Designing a nanobody against bacterial thioredoxin

The target is bacterial thioredoxin: MKAISNNTEFEQIIAGEKPVVLDFYADWCGPCRALLPVLEAVETDYAEHIVVAKVNVDQNPELAAKFGVRSIPAVYLMKNGAVVDQFTGVQGRPEINKRIDHLISADIDNTSKLNIMPH

The starting nanobody, numbered sequentially along its chain, is: EVQLVESGGGLVQPGGSLRLSCAASGFTFSDYYMSWVRQAPGKGLEWIGEINTDGTTSYNPSLKSLVTISRDNSKNTLYLQMNSLRAEDTATYYCTAYTIDEYGTVSLEPYWGQGTTVTVSS

All structures and binding effects here are computed predictions, not measurements.

The binder's CDR3 loop sets Val106 against target Trp28, Cys29 and Pro31, with a backbone hydrogen bond to Ile72, and sets Leu108 against target Arg70 and Ile72. Its Gly104 and Ser107 only graze the surface. Is binding lost with G104Q+V106E+S107F+L108Y? Yes, predicted binding declines sharply, and no reliable pose emerges. Burying a charge at 106 may be responsible, but that swap is not isolated.

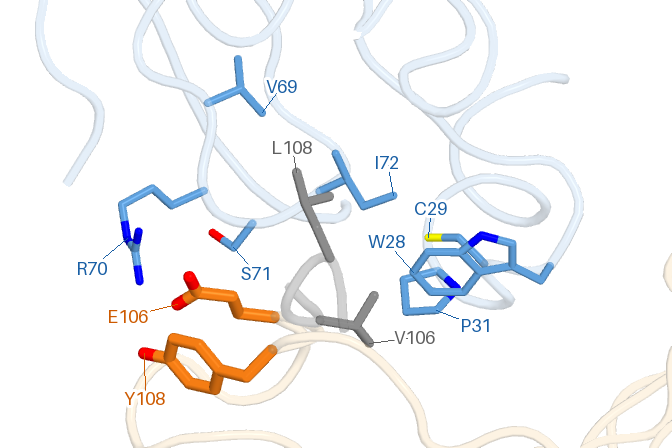
L108Y and V106E are laid onto the earlier pose near target Trp28, Pro31 and Ile72, with old side chains gray, new ones orange and target residues blue. Only one of the repeated predictions is pictured each time, with dashes for its possible hydrogen bonds; some don't hold up in repeat predictions, and the text doesn't count them.

Binder Gly104 lightly brushes target Pro31, Ile72, Pro73, Gly89 and Val90. Does G104Y improve recognition? No, predicted recognition worsens. The tyrosine meets target Pro31 and Val90, but binder Thr105 loses its hold on target Ser71 and Ile72, suggesting that the ring displaces its neighbor.

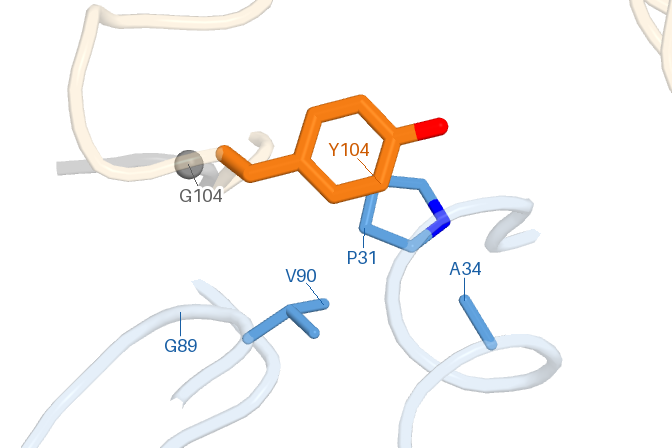
G104Y is shown with target Pro31, Ala34, Gly89 and Val90.

Glu50, in the binder's CDR2, skims target Gly30 and Pro31. If E50Q were the only difference, would binding remain the same? No, it is predicted to increase, and this becomes the working design. Gln50 makes equally little contact, but binder Tyr98 gains a hydrogen bond to the target's Gly30 backbone, so the benefit may be indirect.

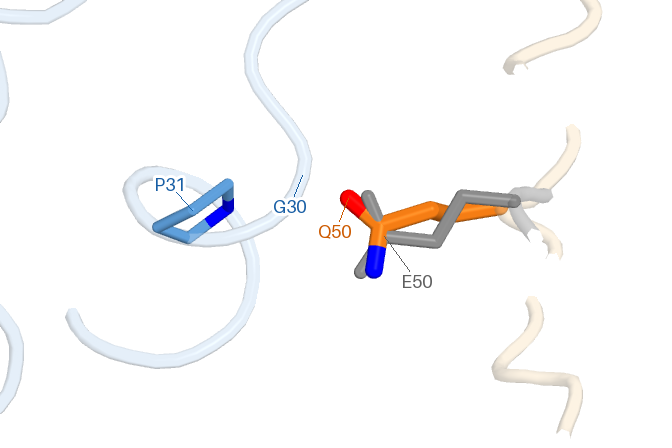
E50Q is shown with target Gly30 and Pro31.

Binder Thr105 hydrogen-bonds to target Ser71 and rests against Ile72 and Thr88. What is the outcome of T105Y? Predicted binding is greatly impaired, with no dependable pose. The ring is probably too large for this site.

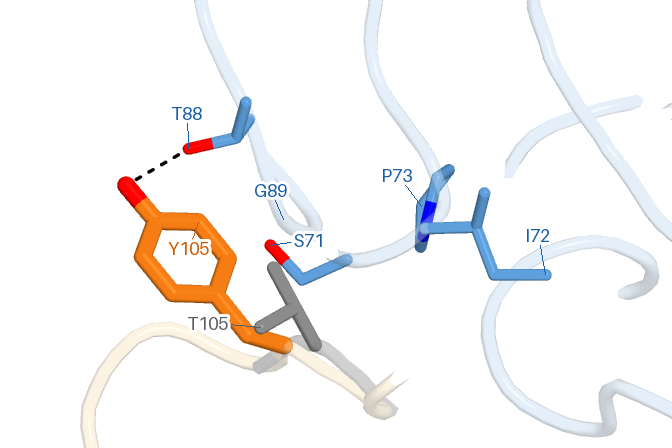
T105Y is shown with target Ser71, Ile72 and Thr88.

Binder Val106 contacts target Trp28, Pro31 and Ile72, while binder Ser107 grazes target Trp28, Arg70 and Ser71. What does V106I+S107Q do to the complex? It weakens the modeled complex greatly. Ile106 keeps the backbone bond but trades target Trp28 for Cys29, and Gln107 remains peripheral. Binder Leu108 gains contacts, but binder Tyr98 loses target Trp28 and Gly30. The pair may shift how the loop sits.

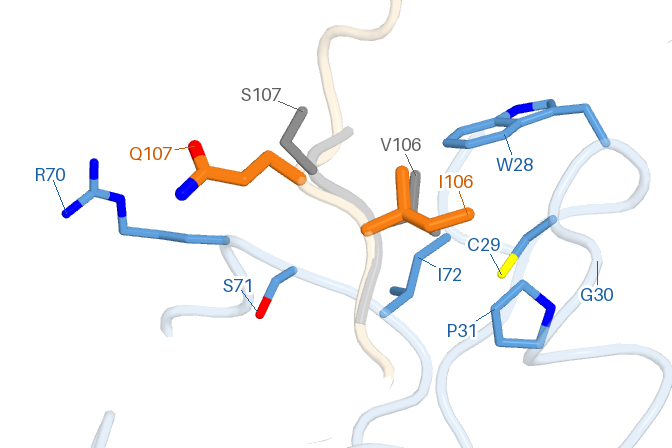
V106I+S107Q is shown with target Trp28, Cys29, Pro31 and Ile72.

Binder Gly104 still hovers near target Pro31 and Val90. Does G104H tighten or loosen the modeled complex? It loosens it considerably. Histidine reaches target Val90, while binder Tyr98 loses its bond to target Gly30. As with tyrosine, a rigid ring here seems to disturb other contacts.

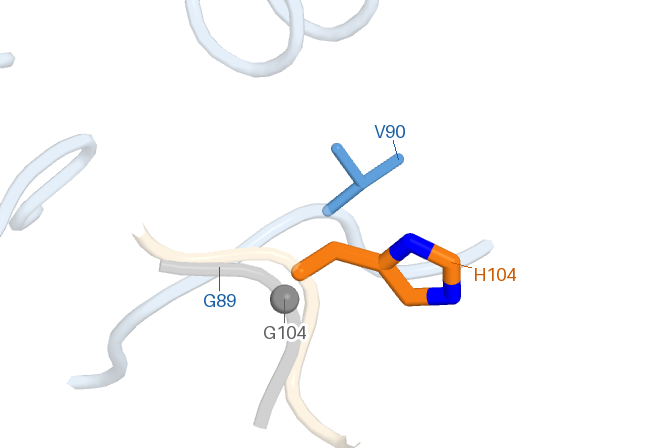
G104H is shown with target Gly89 and Val90.

Binder Gln50 skims target Gly30 and Pro31, and Thr96, at the base of CDR3, hardly reaches target Trp28. Is binding lost with Q50E+T96M? No, predicted binding improves, and both swaps enter the working design. The restored Glu50 forms a salt bridge with target Arg33, Met96 lies against target Trp28, and binder Leu108 adds a backbone bond to target Arg70. Since Glu50 with Thr96 is simply the starting sequence, the gain points to methionine, whose long nonpolar chain plausibly suits the tryptophan ring.

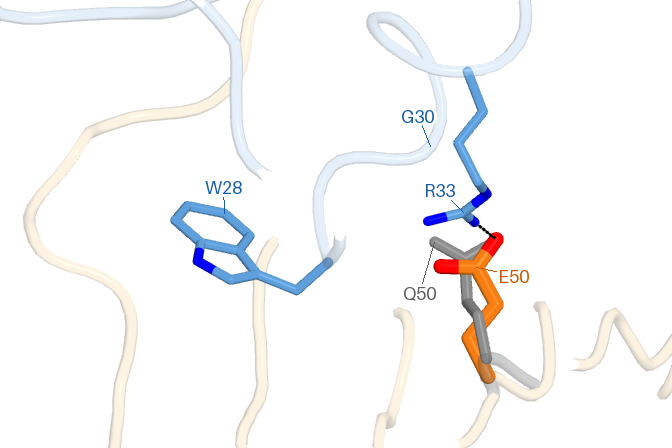
Q50E is shown near target Trp28, Gly30 and Arg33, with the old binder laid onto the new pose.

Binder Tyr98 leans on target Trp28 and bonds to the Gly30 backbone. Does Y98G improve recognition? No, predicted recognition is much worse. Glycine makes no lasting contact, and the salt bridge to target Arg33 disappears. Contacts gained elsewhere apparently cannot compensate in this sequence.

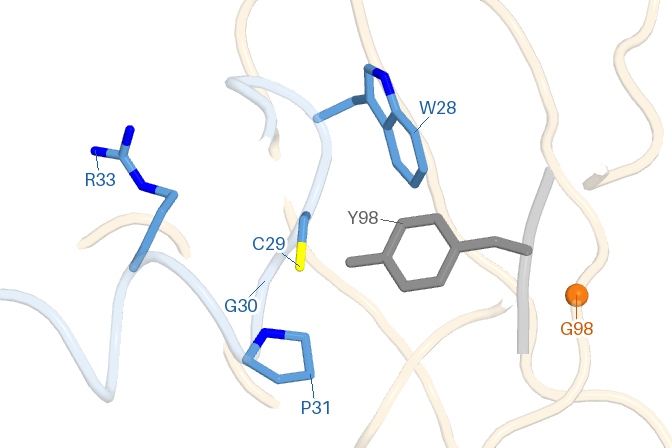
Y98G is shown with target Trp28, Gly30 and Arg33.

Alongside binder Tyr98 on target Trp28, Ile100 touches target Pro31, Thr105 bonds to target Ser71, and Ser107 lies at the margin. Would binding remain the same with Y98Q+I100V+T105H+S107E? No, it is predicted to fall steeply, leaving no trustworthy pose. A ring at 105 may again cause crowding, though any of these swaps could contribute.

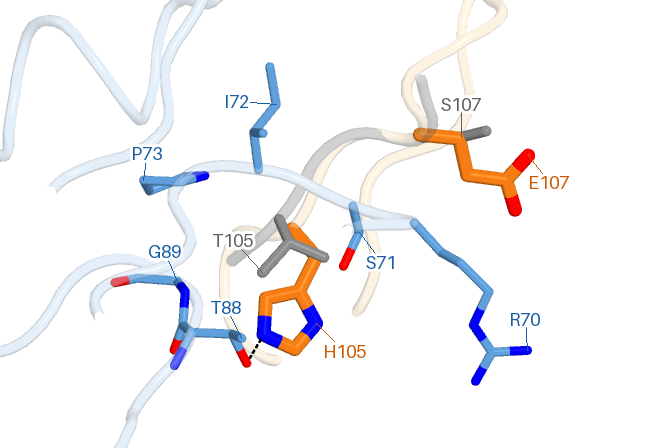
T105H and S107E are shown with target Arg70, Ser71 and Thr88.

Ser58, in the binder's CDR2, has no stable target contact. What is the outcome of S58D? Predicted binding is essentially unchanged, and the swap is not kept. Asp58 forms a salt bridge with target Arg33, but the attraction may only repay the cost of shedding water.

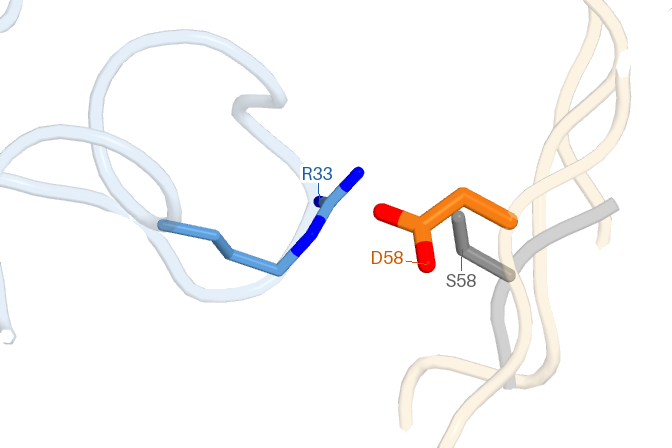
S58D is shown with target Arg33.

Binder Met96 and Val106 both contact target Trp28, with Val106 also meeting Cys29, Pro31 and Ile72. What does M96T+V106I do to the complex? It is predicted to weaken it severely. Ile106 preserves valine's contacts, but Thr96 loses its partner, and the salt bridge to target Arg33 and hydrogen bond to Gly30 vanish. Losing methionine probably matters, although isoleucine may add to the cost.

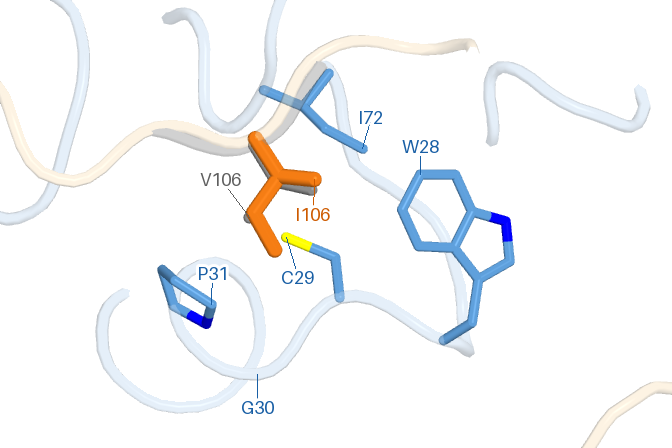
V106I is shown with target Trp28, Cys29, Pro31 and Ile72.

Binder Leu108 nestles among target Val57, Val69, Arg70 and Ile72, while binder Gly104 makes only glancing contact. Does G104Y+L108W tighten or loosen the modeled complex? It loosens it greatly. Trp108 loses target Val69 and Ile72, perhaps fitting less well than leucine. Tyr104 meets target Pro31 and Val90, and binder Thr105 loses its hydrogen bond just as with G104Y alone, so tryptophan cannot take all the blame.

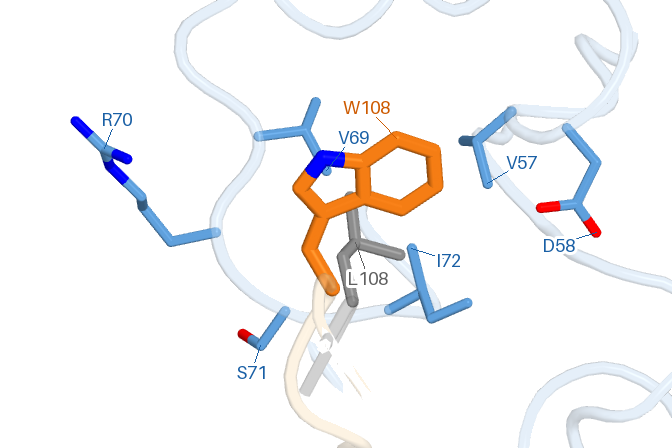
L108W is shown with target Val57, Val69, Arg70 and Ile72.

Binder Met96, Ile100 and Val106 together cover target Trp28 and Pro31, with binder Gly104 close by. Is binding lost with M96L+I100M+G104L+V106L? Yes, predicted binding declines sharply. The replacements keep most local contacts, and Leu104 adds target Pro31 and Val90, but the Arg33 salt bridge breaks and framework contacts rearrange. These changes do not clearly explain so large a loss.

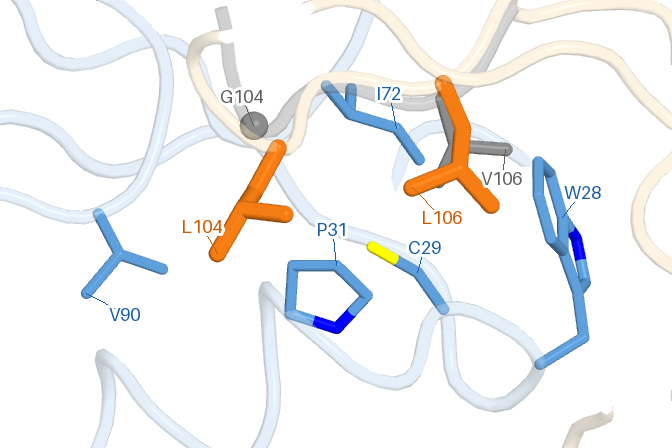
V106L and G104L are shown with target Trp28, Pro31, Ile72 and Val90.

Binder Ser35, in CDR1, and Ser107 graze target Trp28, Glu50 pairs with target Arg33, and Ile100 touches target Pro31. Does S35E+E50L+I100W+S107R improve recognition? No, predicted recognition is far poorer, and no reliable pose is found. New charges, added bulk and removal of the salt bridge are all possible causes.

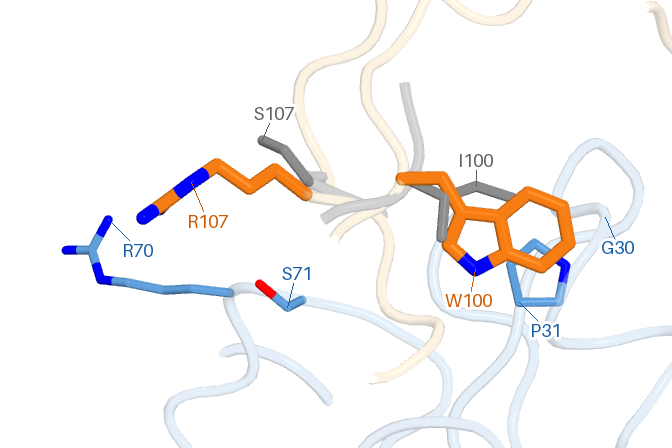
S107R and I100W are shown with target Gly30, Pro31, Arg70 and Ser71.

Binder Tyr98 and Pro110 rest on target Trp28, Thr99 has no steady partner, and Thr105 contacts target Ser71, Ile72 and Thr88. Would binding remain the same with Y98G+T99L+T105S+P110N? No, it is predicted to increase, and this becomes the working design. Gly98 and Leu99 make no lasting contact, Asn110 only brushes target Trp28, and Ser105 retains target Ser71 and Thr88. In the binder's framework, Val37 regains target Trp28, and Asn60 bonds to target Arg33 as the salt bridge goes. Because Y98G alone is harmful, its companions may let the loop settle differently, but the contacts do not reveal which matters.

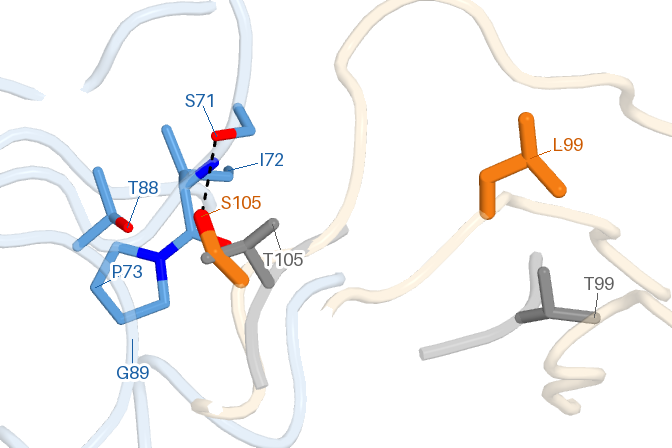
T105S and T99L are shown with target Ser71, Ile72 and Thr88.

Binder Gly104 now skims target Pro31, Ile72, Pro73 and Gly89. What is the outcome of G104L? Predicted binding is about the same, so glycine stays. Leucine lies against target Pro31 and Val90 without disrupting other contacts, suggesting that this version of the loop accommodates a nonaromatic side chain.

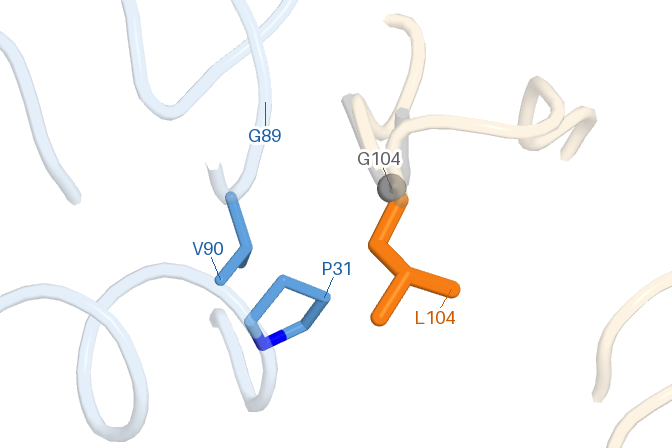
G104L is shown with target Pro31, Gly89 and Val90.

Binder Ser105 hydrogen-bonds to target Ser71 and touches Thr88. What does S105A do to the strength of the complex? Nothing notable is predicted, and serine stays. Alanine keeps the Thr88 contact without the hydrogen bond, so small size appears to matter more than the hydroxyl.

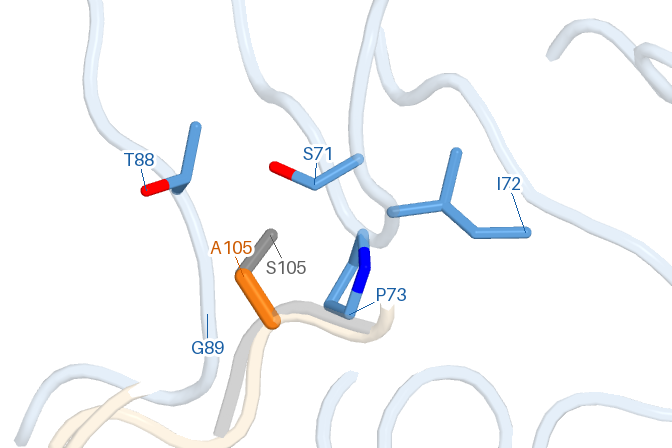
S105A is shown with target Ser71, Ile72 and Thr88.

The best design carries T96M+Y98G+T99L+T105S+P110N and is predicted to bind far better than the start, with a confidently modeled interface: EVQLVESGGGLVQPGGSLRLSCAASGFTFSDYYMSWVRQAPGKGLEWIGEINTDGTTSYNPSLKSLVTISRDNSKNTLYLQMNSLRAEDTATYYCMAGLIDEYGSVSLENYWGQGTTVTVSS

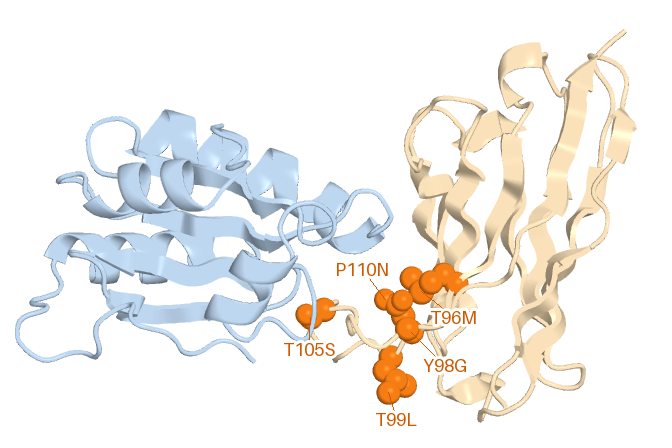
The final complex shows the target in pale blue and the binder in pale orange, with side chains that differ from the start as orange spheres.

The predictions favor a binder that surrounds target Trp28 with nonpolar side chains, here Val37, Trp47, Met96, Leu108 and Trp112. Backbone hydrogen bonds anchor CDR3, joining binder Tyr103, Val106 and Leu108 to target Val90, Ile72 and Arg70, respectively. Methionine is favored at binder position 96 and a small residue at 105. Valine at 106 and leucine at 108 are the safest choices, although their replacements appear only alongside other swaps. Binder Asn60 gives target Arg33 a polar partner, and a salt bridge there seems optional.

The predictions disfavor aromatic rings at binder positions 104 and 105, and removing Tyr98 without accompanying changes. An added contact does not by itself raise predicted affinity, so each swap is best judged together with its effects on the rest of the interface.